Binder variants against an Enterobacterales N-acetyltransferase domain

Let's begin with the surface our binder covers. The target, an N-acetyltransferase domain-containing protein from Enterobacterales, presents a beta strand with a loop leading into it and a helix alongside. The strand offers backbone hydrogen bonds and nonpolar side chains, while the helix offers alanine, lysine and glutamine. Every structure and binding effect here is computed, and none is measured.

The target sequence is: MNITVTDDLRPEDTEEIRNHLKVYNRQFVGDILNKNIGVFILDAQGNKVAGLTGNTVGHWLSIDLLWVSESLRGEGVGSKLIKAAEQQAISEGCKYARVDTFSFQARPFYEKQGYQLQMILHNAPIEHERYFFTKSLTD

The starting minibinder, 70 residues long, is: SEDDAAINVVLGRNPNGLPRHSFTFTVGGGGIYFVIEQDTADPDDRTDDEIVADLRRSARRIMRALRARQ

The two are predicted to dock like this:
């Protein structure tokens, strides 16, 4: 048995492990469909000026990244992106959403969107905090 | 009036040959580009026409939800 440690992780290495986990998980939840989603606002040249990425699996929407260019901030663009993702997730049968964000980002934004704080990691990434939120999409 | 009439749907595949579909629409003069990528083949055995119809329905729901806040 050889143990290799690398700092050169390739996407195909990750995908190989993910596929093995999908096979293992199938015995518990069946062929549950995971969908990666992206919601973007493009300028006239096709460049992204705002965006949200995440995925849906089972009952859950997971929001990974949310970014709005400085020129668009204060115009409700972030709210539009998250609402678009939430509406699509509802259409796919999701009942809940989750997101995590750092303390120097917009915690009040997620609370205003109806997200509830569930957990805090301290000293994350360093010297700050990482907040984990959830929201019920349907109740 | 409203820049909300056109929904463009593109059916596609990612490099692993799995479904990667997108749709675009305009709300309030701005374009939204929505991408949905699956990690397995389509479990429902839908035709391309059925997939397009589902994506158009999704786009209309999102457009309606975004307009309701304006």

The binder's third strand pairs with the target strand, with Tyr33, Val35 and Glu37 making backbone hydrogen bonds to target Phe40, Gly38 and Asn36. Its second helix lies against the target helix. We compare each variant with the template, meaning the best design so far.

For the binder in complex with the target, Y33L/D39L is predicted to be roughly affinity-neutral. Binder Leu33 covers target Phe40 and Leu42 as the tyrosine does. In the loop after the strand, binder Leu39 gives up aspartate's salt bridge to target Lys22 but adds contact with Lys35 and Asn36. Those effects may cancel, and we keep the template.

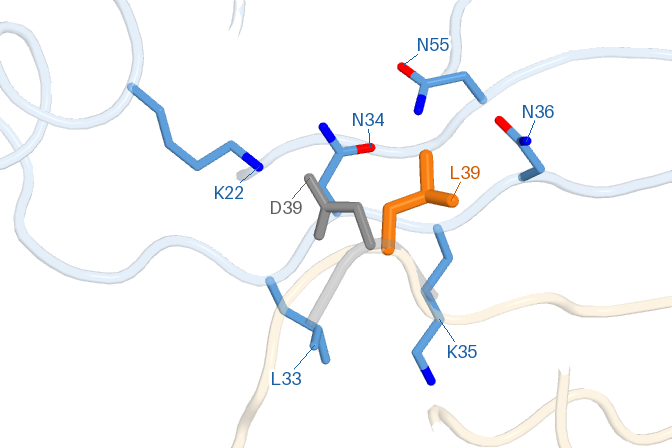
D39L is shown with the old side chain in gray, the new one in orange, and target residues including Lys22, Asn34, Lys35 and Asn36 in blue. The close-ups each come from a single predicted structure, whose polar contacts are dashed; the description keeps to bonds found in a majority of the models.

With F34R/R61P in place, predicted binding is far weaker than for the template, and no reliable complex emerges. Binder Phe34 normally sits between the target's strand and helix, against Ile37, Val39, Ala84 and Gln88, while binder Arg61 only grazes the helix. A partly buried charge could be responsible, as could a proline disrupting the binder's helix.

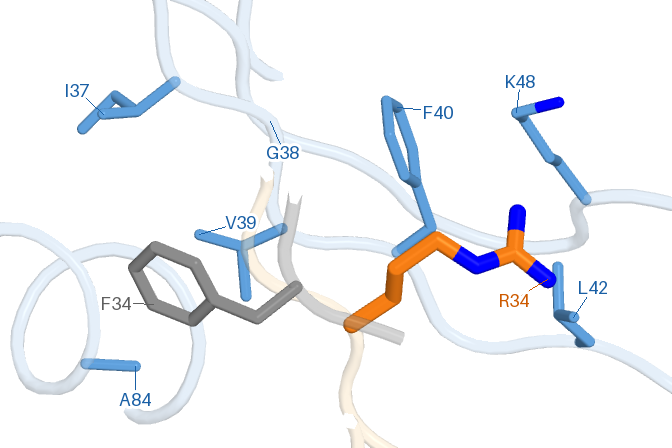
F34R is laid onto the template's pose, near target Ile37, Val39 and Ala84.

When it carries Y33E/D39G/S58D, the binder is expected to fall far short of the template. Its Glu33 no longer packs against target Phe40, its Gly39 keeps only the backbone bond to target Asn34, and its Asp58 loses serine's hydrogen bond to target Gln88. Backbone pairing survives, which suggests that pairing needs support from side chains.

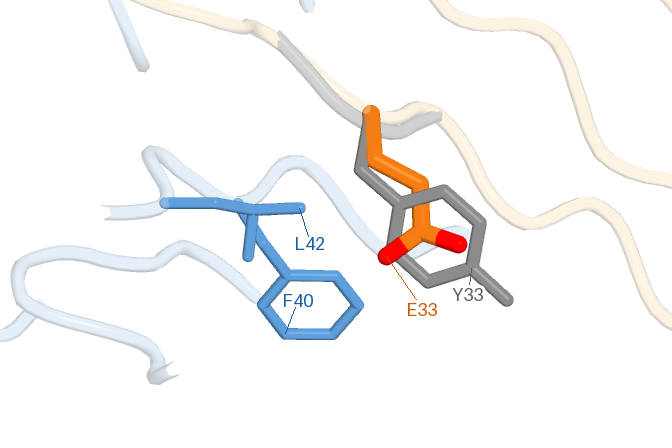
Y33E is shown beside target Phe40 and Leu42.

Modelled binding after V35H/I62Y/R69Q is much weaker. The strand slips by two residues, so binder His35 pairs with target Phe40 instead of Gly38. On the binder's helix, Tyr62 loses isoleucine's contact with target Ala84 and bonds to Gln88, and Gln69 scarcely reaches target Lys83. The larger rings may fit poorly in the original alignment.

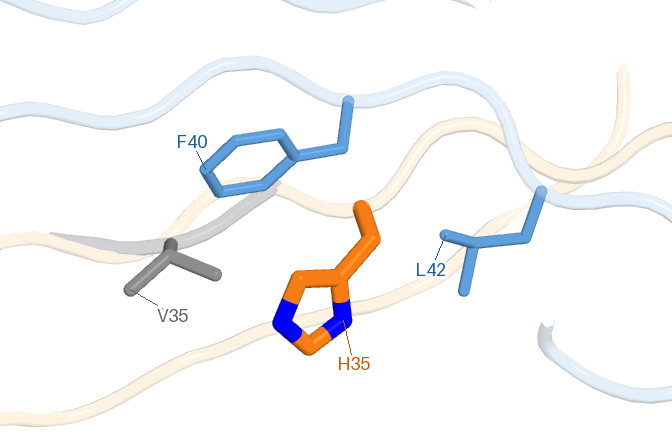
V35H is shown near target Phe40 and Leu42, with the old binder laid onto the new pose.

Variant Y33E/D39N comes out as affinity-lowering in the prediction. Binder Asn39 trades the salt bridge for hydrogen bonds to target Asn34 and Asn36, while binder Glu33 loses side-chain contact with both target Phe40 and Leu42. A carboxylate is probably a poor cover for that nonpolar pair.

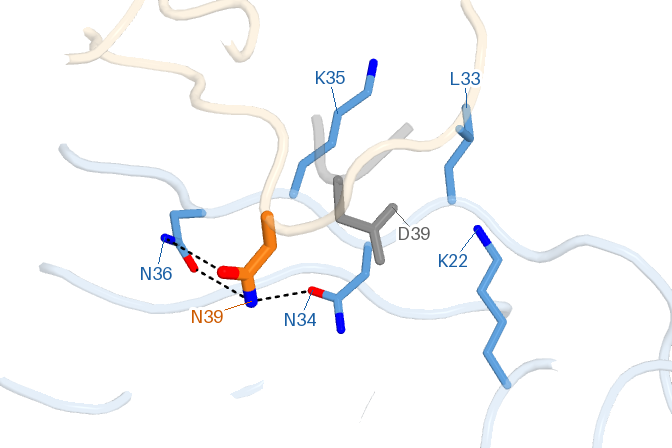
D39N is shown with target Lys22, Asn34 and Asn36.

Judged against the template, F23N/G31I/Q38Y confers greatly diminished predicted binding, with no dependable placement on the target. In the template, Gln38 rests on target Leu33 and Lys35, Gly31 only brushes the target strand, and Phe23, on the binder's second strand, makes no lasting contact. Losing Phe23 might loosen the binder's own fold, although either bulkier replacement could also interfere.

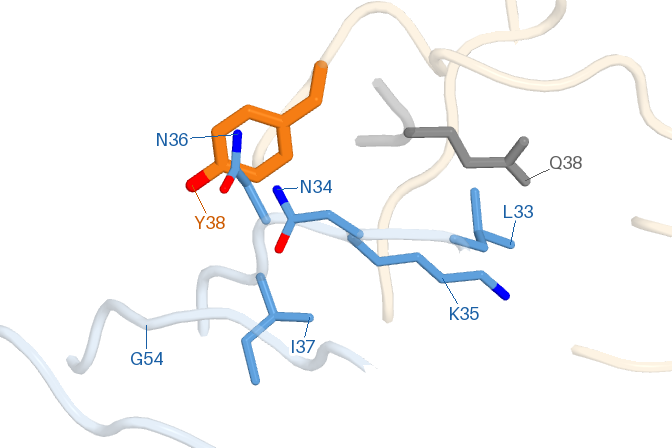
Q38Y is laid onto the template's pose, near target Leu33 and Lys35.

In the modelled complex, F23W/D39F is a strongly affinity-reducing pair of changes. Binder Trp23 reaches target Gln88, but the strand slips again, and binder Phe39 pairs with target Asn36 instead of Asn34, without the salt bridge. Notice that a new contact can accompany a poorer arrangement overall.

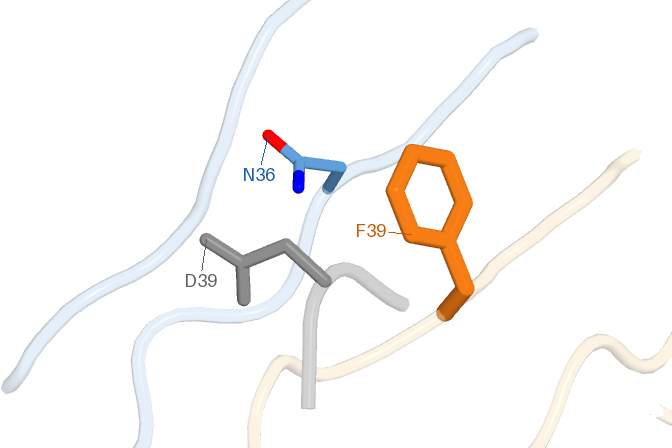
D39F is shown beside target Asn36, with the old binder laid onto the new pose.

With Y33V/F34H in place, computed binding is far weaker than for the template, and the binder's position becomes uncertain. Valine offers less surface to target Phe40 and Leu42, and histidine puts a smaller, polar ring where phenylalanine meets target Val39 and Ala84. Packing could therefore suffer on both faces of the strand.

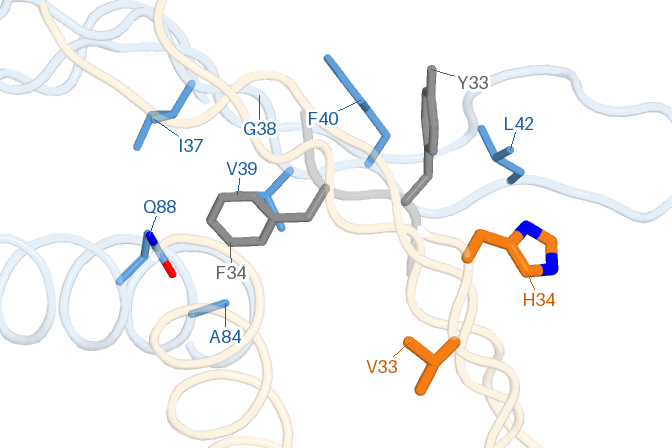
Y33V/F34H is laid onto the template's pose, near target Val39, Phe40, Leu42 and Ala84.

With F23E/R69K included, the binder is predicted to underperform the template by a wide margin. Its Glu23 and Lys69 only skim target Gln88 and Lys83, respectively, and its unchanged Phe34 loses contact with target Val39 and Ala84. One reading is that binder Phe23 supports the interface from behind, though this pair cannot establish that.

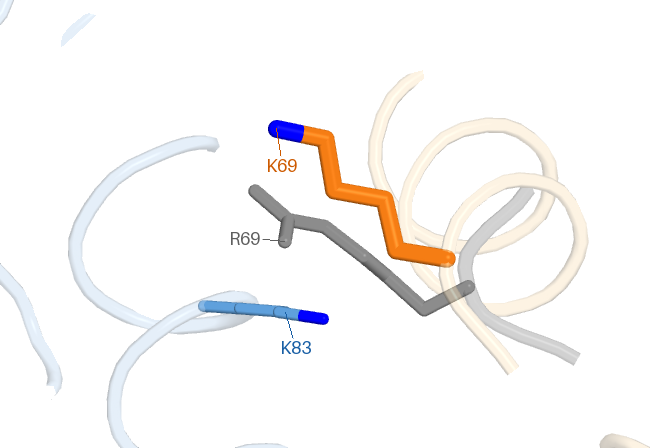
R69K is shown beside target Lys83.

Predicted binding after F34D/E37Q is much weaker, and there is no trustworthy complex to inspect. Binder Glu37 holds target Asn36 through its backbone, which glutamine could also do. Suspicion falls more on binder Asp34, a short, charged side chain in a largely nonpolar recess.

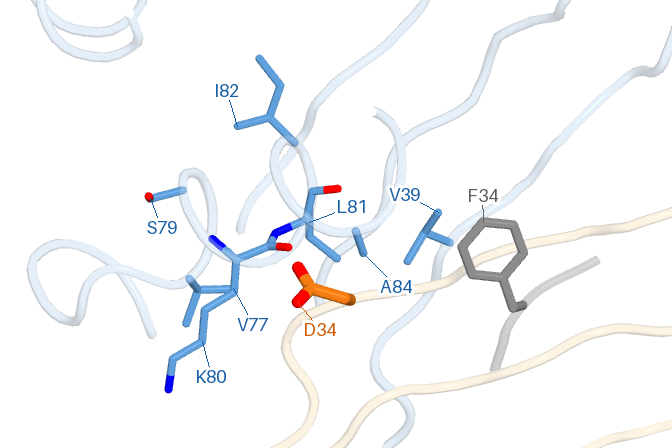
F34D is laid onto the template's pose, near target Val39, Leu81 and Ala84.

Variant Y33E/I36V/E37S is computed to be sharply affinity-lowering. Binder Ser37 keeps the backbone bond to target Asn36, but the shorter Val36 loses target Gln88, and Glu33 again fails to cover target Phe40 and Leu42. Thinner packing along the strand is a plausible cause.

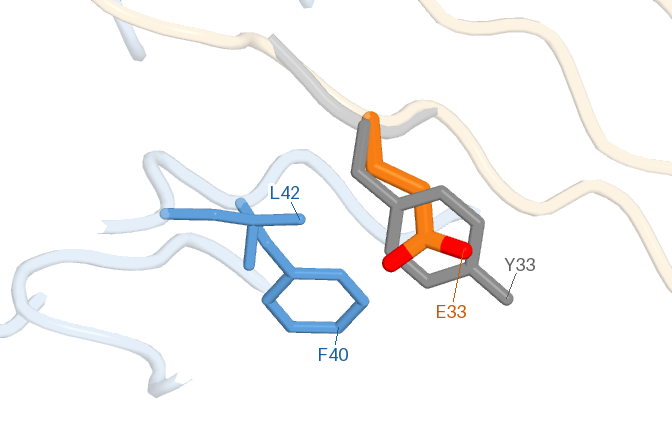
Y33E is shown with target Phe40 and Leu42.

Judged against the template, G30L/Y33L/D39L confers improved predicted binding. Binder Leu30 reaches target Ile41 and Lys80, where glycine has no stable contact. Binder Leu33 still covers target Phe40 and Leu42, and Leu39 lies along target Asn34 to Asn36. Since Y33L/D39L alone is about neutral, the gain points to G30L, probably through added nonpolar packing. All three changes enter the template.

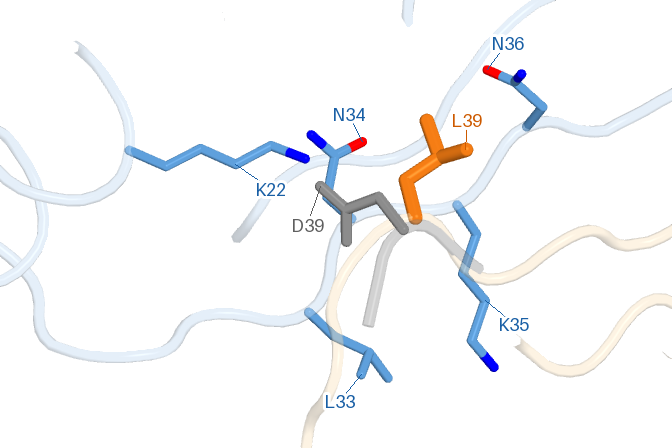
D39L is shown with target Lys22, Asn34, Lys35 and Asn36.

For the binder with its target, F34P/V35I/L39M is predicted to reduce affinity greatly, leaving no well-defined complex. The changes at binder Val35, which touches target Phe40, and at Leu39 are fairly conservative. Proline is the likelier problem, since it removes the ring lying against target Val39 and Ala84 and tends to distort a strand.

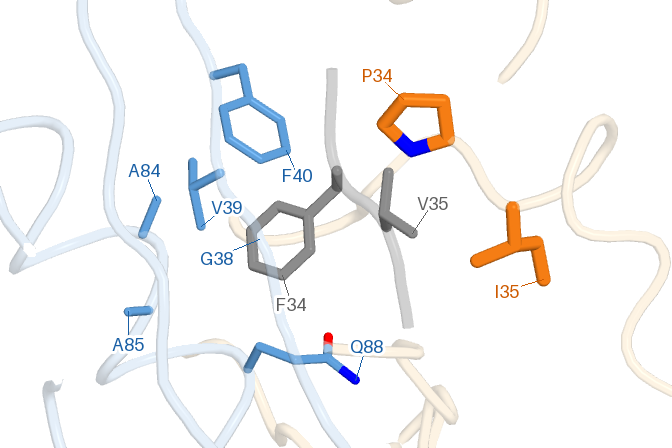
F34P/V35I is laid onto the template's pose, near target Gly38, Val39, Phe40 and Ala84.

With I32E/L66K in place, expected binding is far weaker than for the template, and the binder cannot be placed reliably. Its Ile32 normally leans on target Ile41, and its Leu66 on target Lys80 and Lys83. Leucine can pack along those lysines' hydrocarbon stems, whereas another lysine may repel them, and glutamate would suit Ile41 poorly.

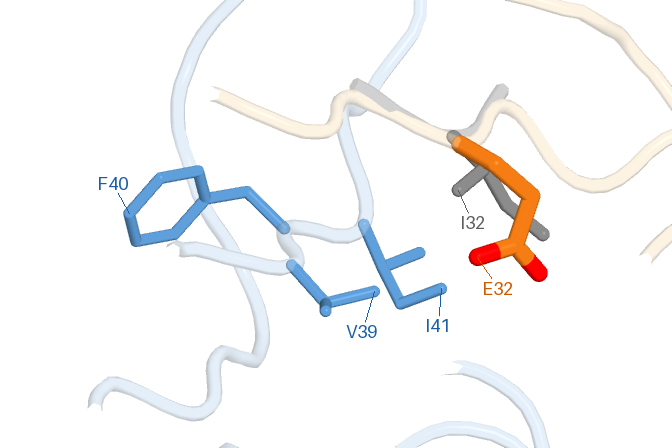
I32E is laid onto the template's pose, near target Val39, Phe40 and Ile41.

When it carries D42V/S58Y, the binder is expected to outbind the template. Its loop residue Val42 settles against target Asp31 and Leu33, which aspartate hardly reaches, perhaps because of repulsion from Asp31. Binder Tyr58 exchanges a hydrogen bond for packing against target Gln88 and Ser91, and binder Thr40 gains a bond to the backbone of target Ile32. We cannot divide the credit, and both changes go forward.

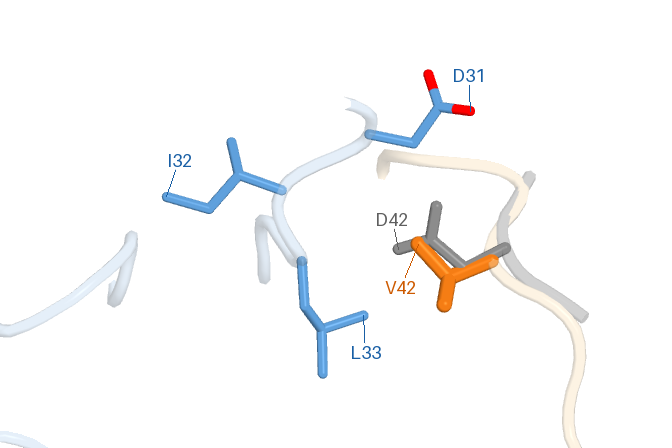
D42V is shown with target Asp31, Ile32 and Leu33.

Modelled binding after G31L/Y58S/R69M is stronger. Binder Leu31 keeps its backbone bond to target Leu42 and adds side-chain contact there. Binder Met69 lies against target Ser79, Lys80 and Lys83, where the template's arginine has no settled contact; an uncharged chain plausibly suits this positive patch. Binder Ser58 returns, with its hydrogen bond to target Gln88. This combination becomes the template.

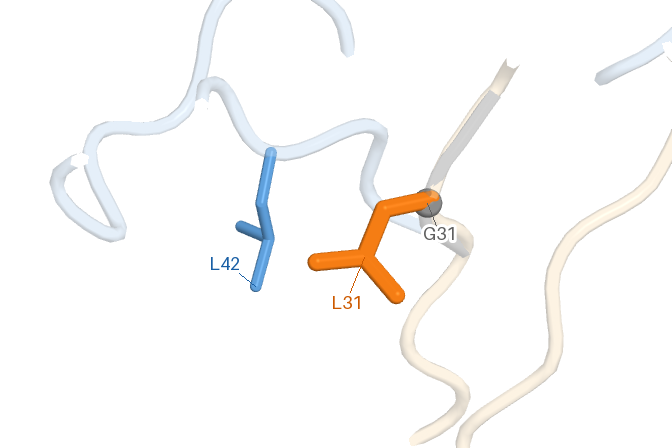
G31L is shown beside target Leu42.

Variant I32L/S58Y is predicted to be strongly affinity-lowering, with no convincing bound arrangement. Binder Ile32 only brushes the target strand in this template, and Tyr58, which removes serine's bond to target Gln88, has already appeared in an improved design. The contacts do not explain this result.

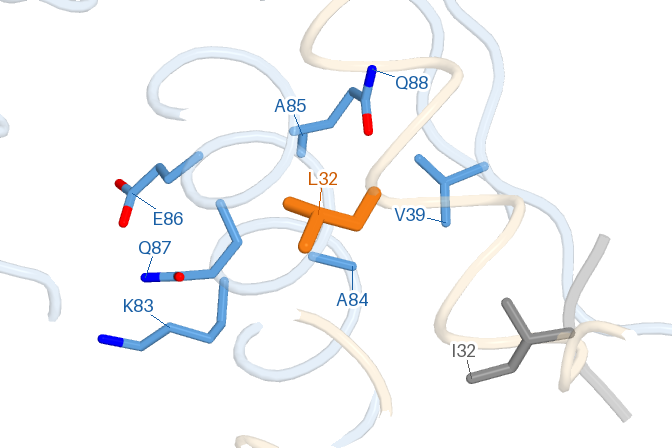
I32L is laid onto the template's pose, with target Val39, Lys83, Ala84 and Gln87.

Judged against the template, F23N/L66Y confers much poorer computed binding, again without a reliable complex. Binder Phe23 hardly meets target Gln88, so its loss may act through the fold. Tyrosine at binder position 66 may also crowd target Lys80 and Lys83.

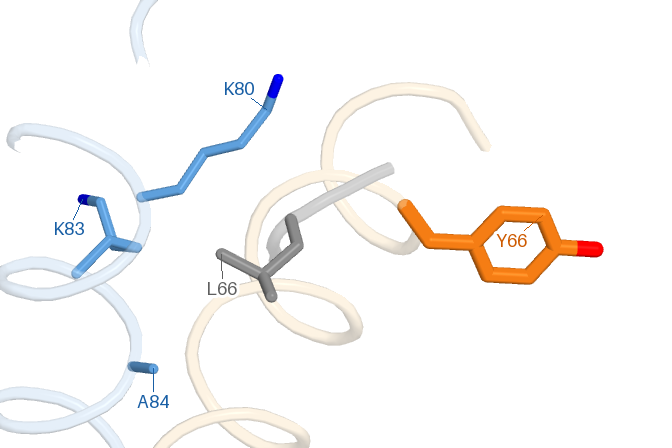
L66Y is laid onto the template's pose, near target Lys80, Lys83 and Ala84.

The best design overall carries G30L/G31L/Y33L/D39L/D42V/R69M and is predicted to bind far better than the start. Its sequence is: SEDDAAINVVLGRNPNGLPRHSFTFTVGGLLILFVIEQLTAVPDDRTDDEIVADLRRSARRIMRALRAMQ

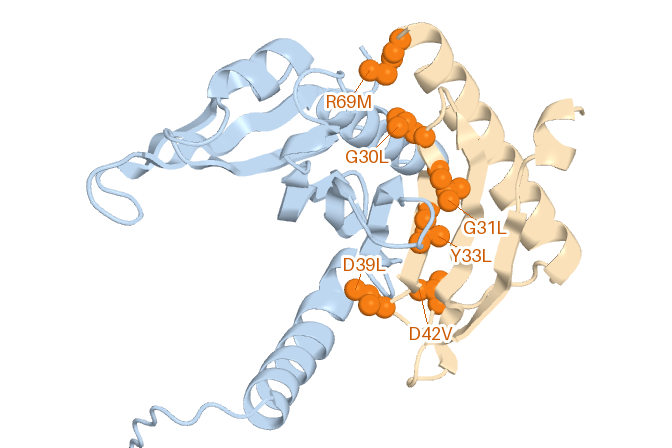
The whole final complex is shown with the target in pale blue, the binder in pale orange, and side chains that differ from the start as orange spheres.

So what does this target want? The predictions favor a binder strand whose positions 31, 33, 35, 37 and the adjoining 39 pair with target Leu42, Phe40, Gly38, Asn36 and Asn34. Around that backbone they favor nonpolar side chains: phenylalanine at binder position 34 against target Val39 and Ala84, leucines at 30 and 31 against target Ile41 and Leu42, and leucine or tyrosine at 33 over target Phe40. The best design also puts Val42 on the target loop, Ile62 on target Ala84, and Leu66 and Met69 along the target helix's lysines, with Ser58 bonding to target Gln88.

The predictions disfavor variants that replace binder Phe23, Ile32 or Phe34, put glutamate at 33 or lysine or tyrosine at 66, or shift the strand pairing. Because those changes all come in combinations, each warning is an inference about the individual residue.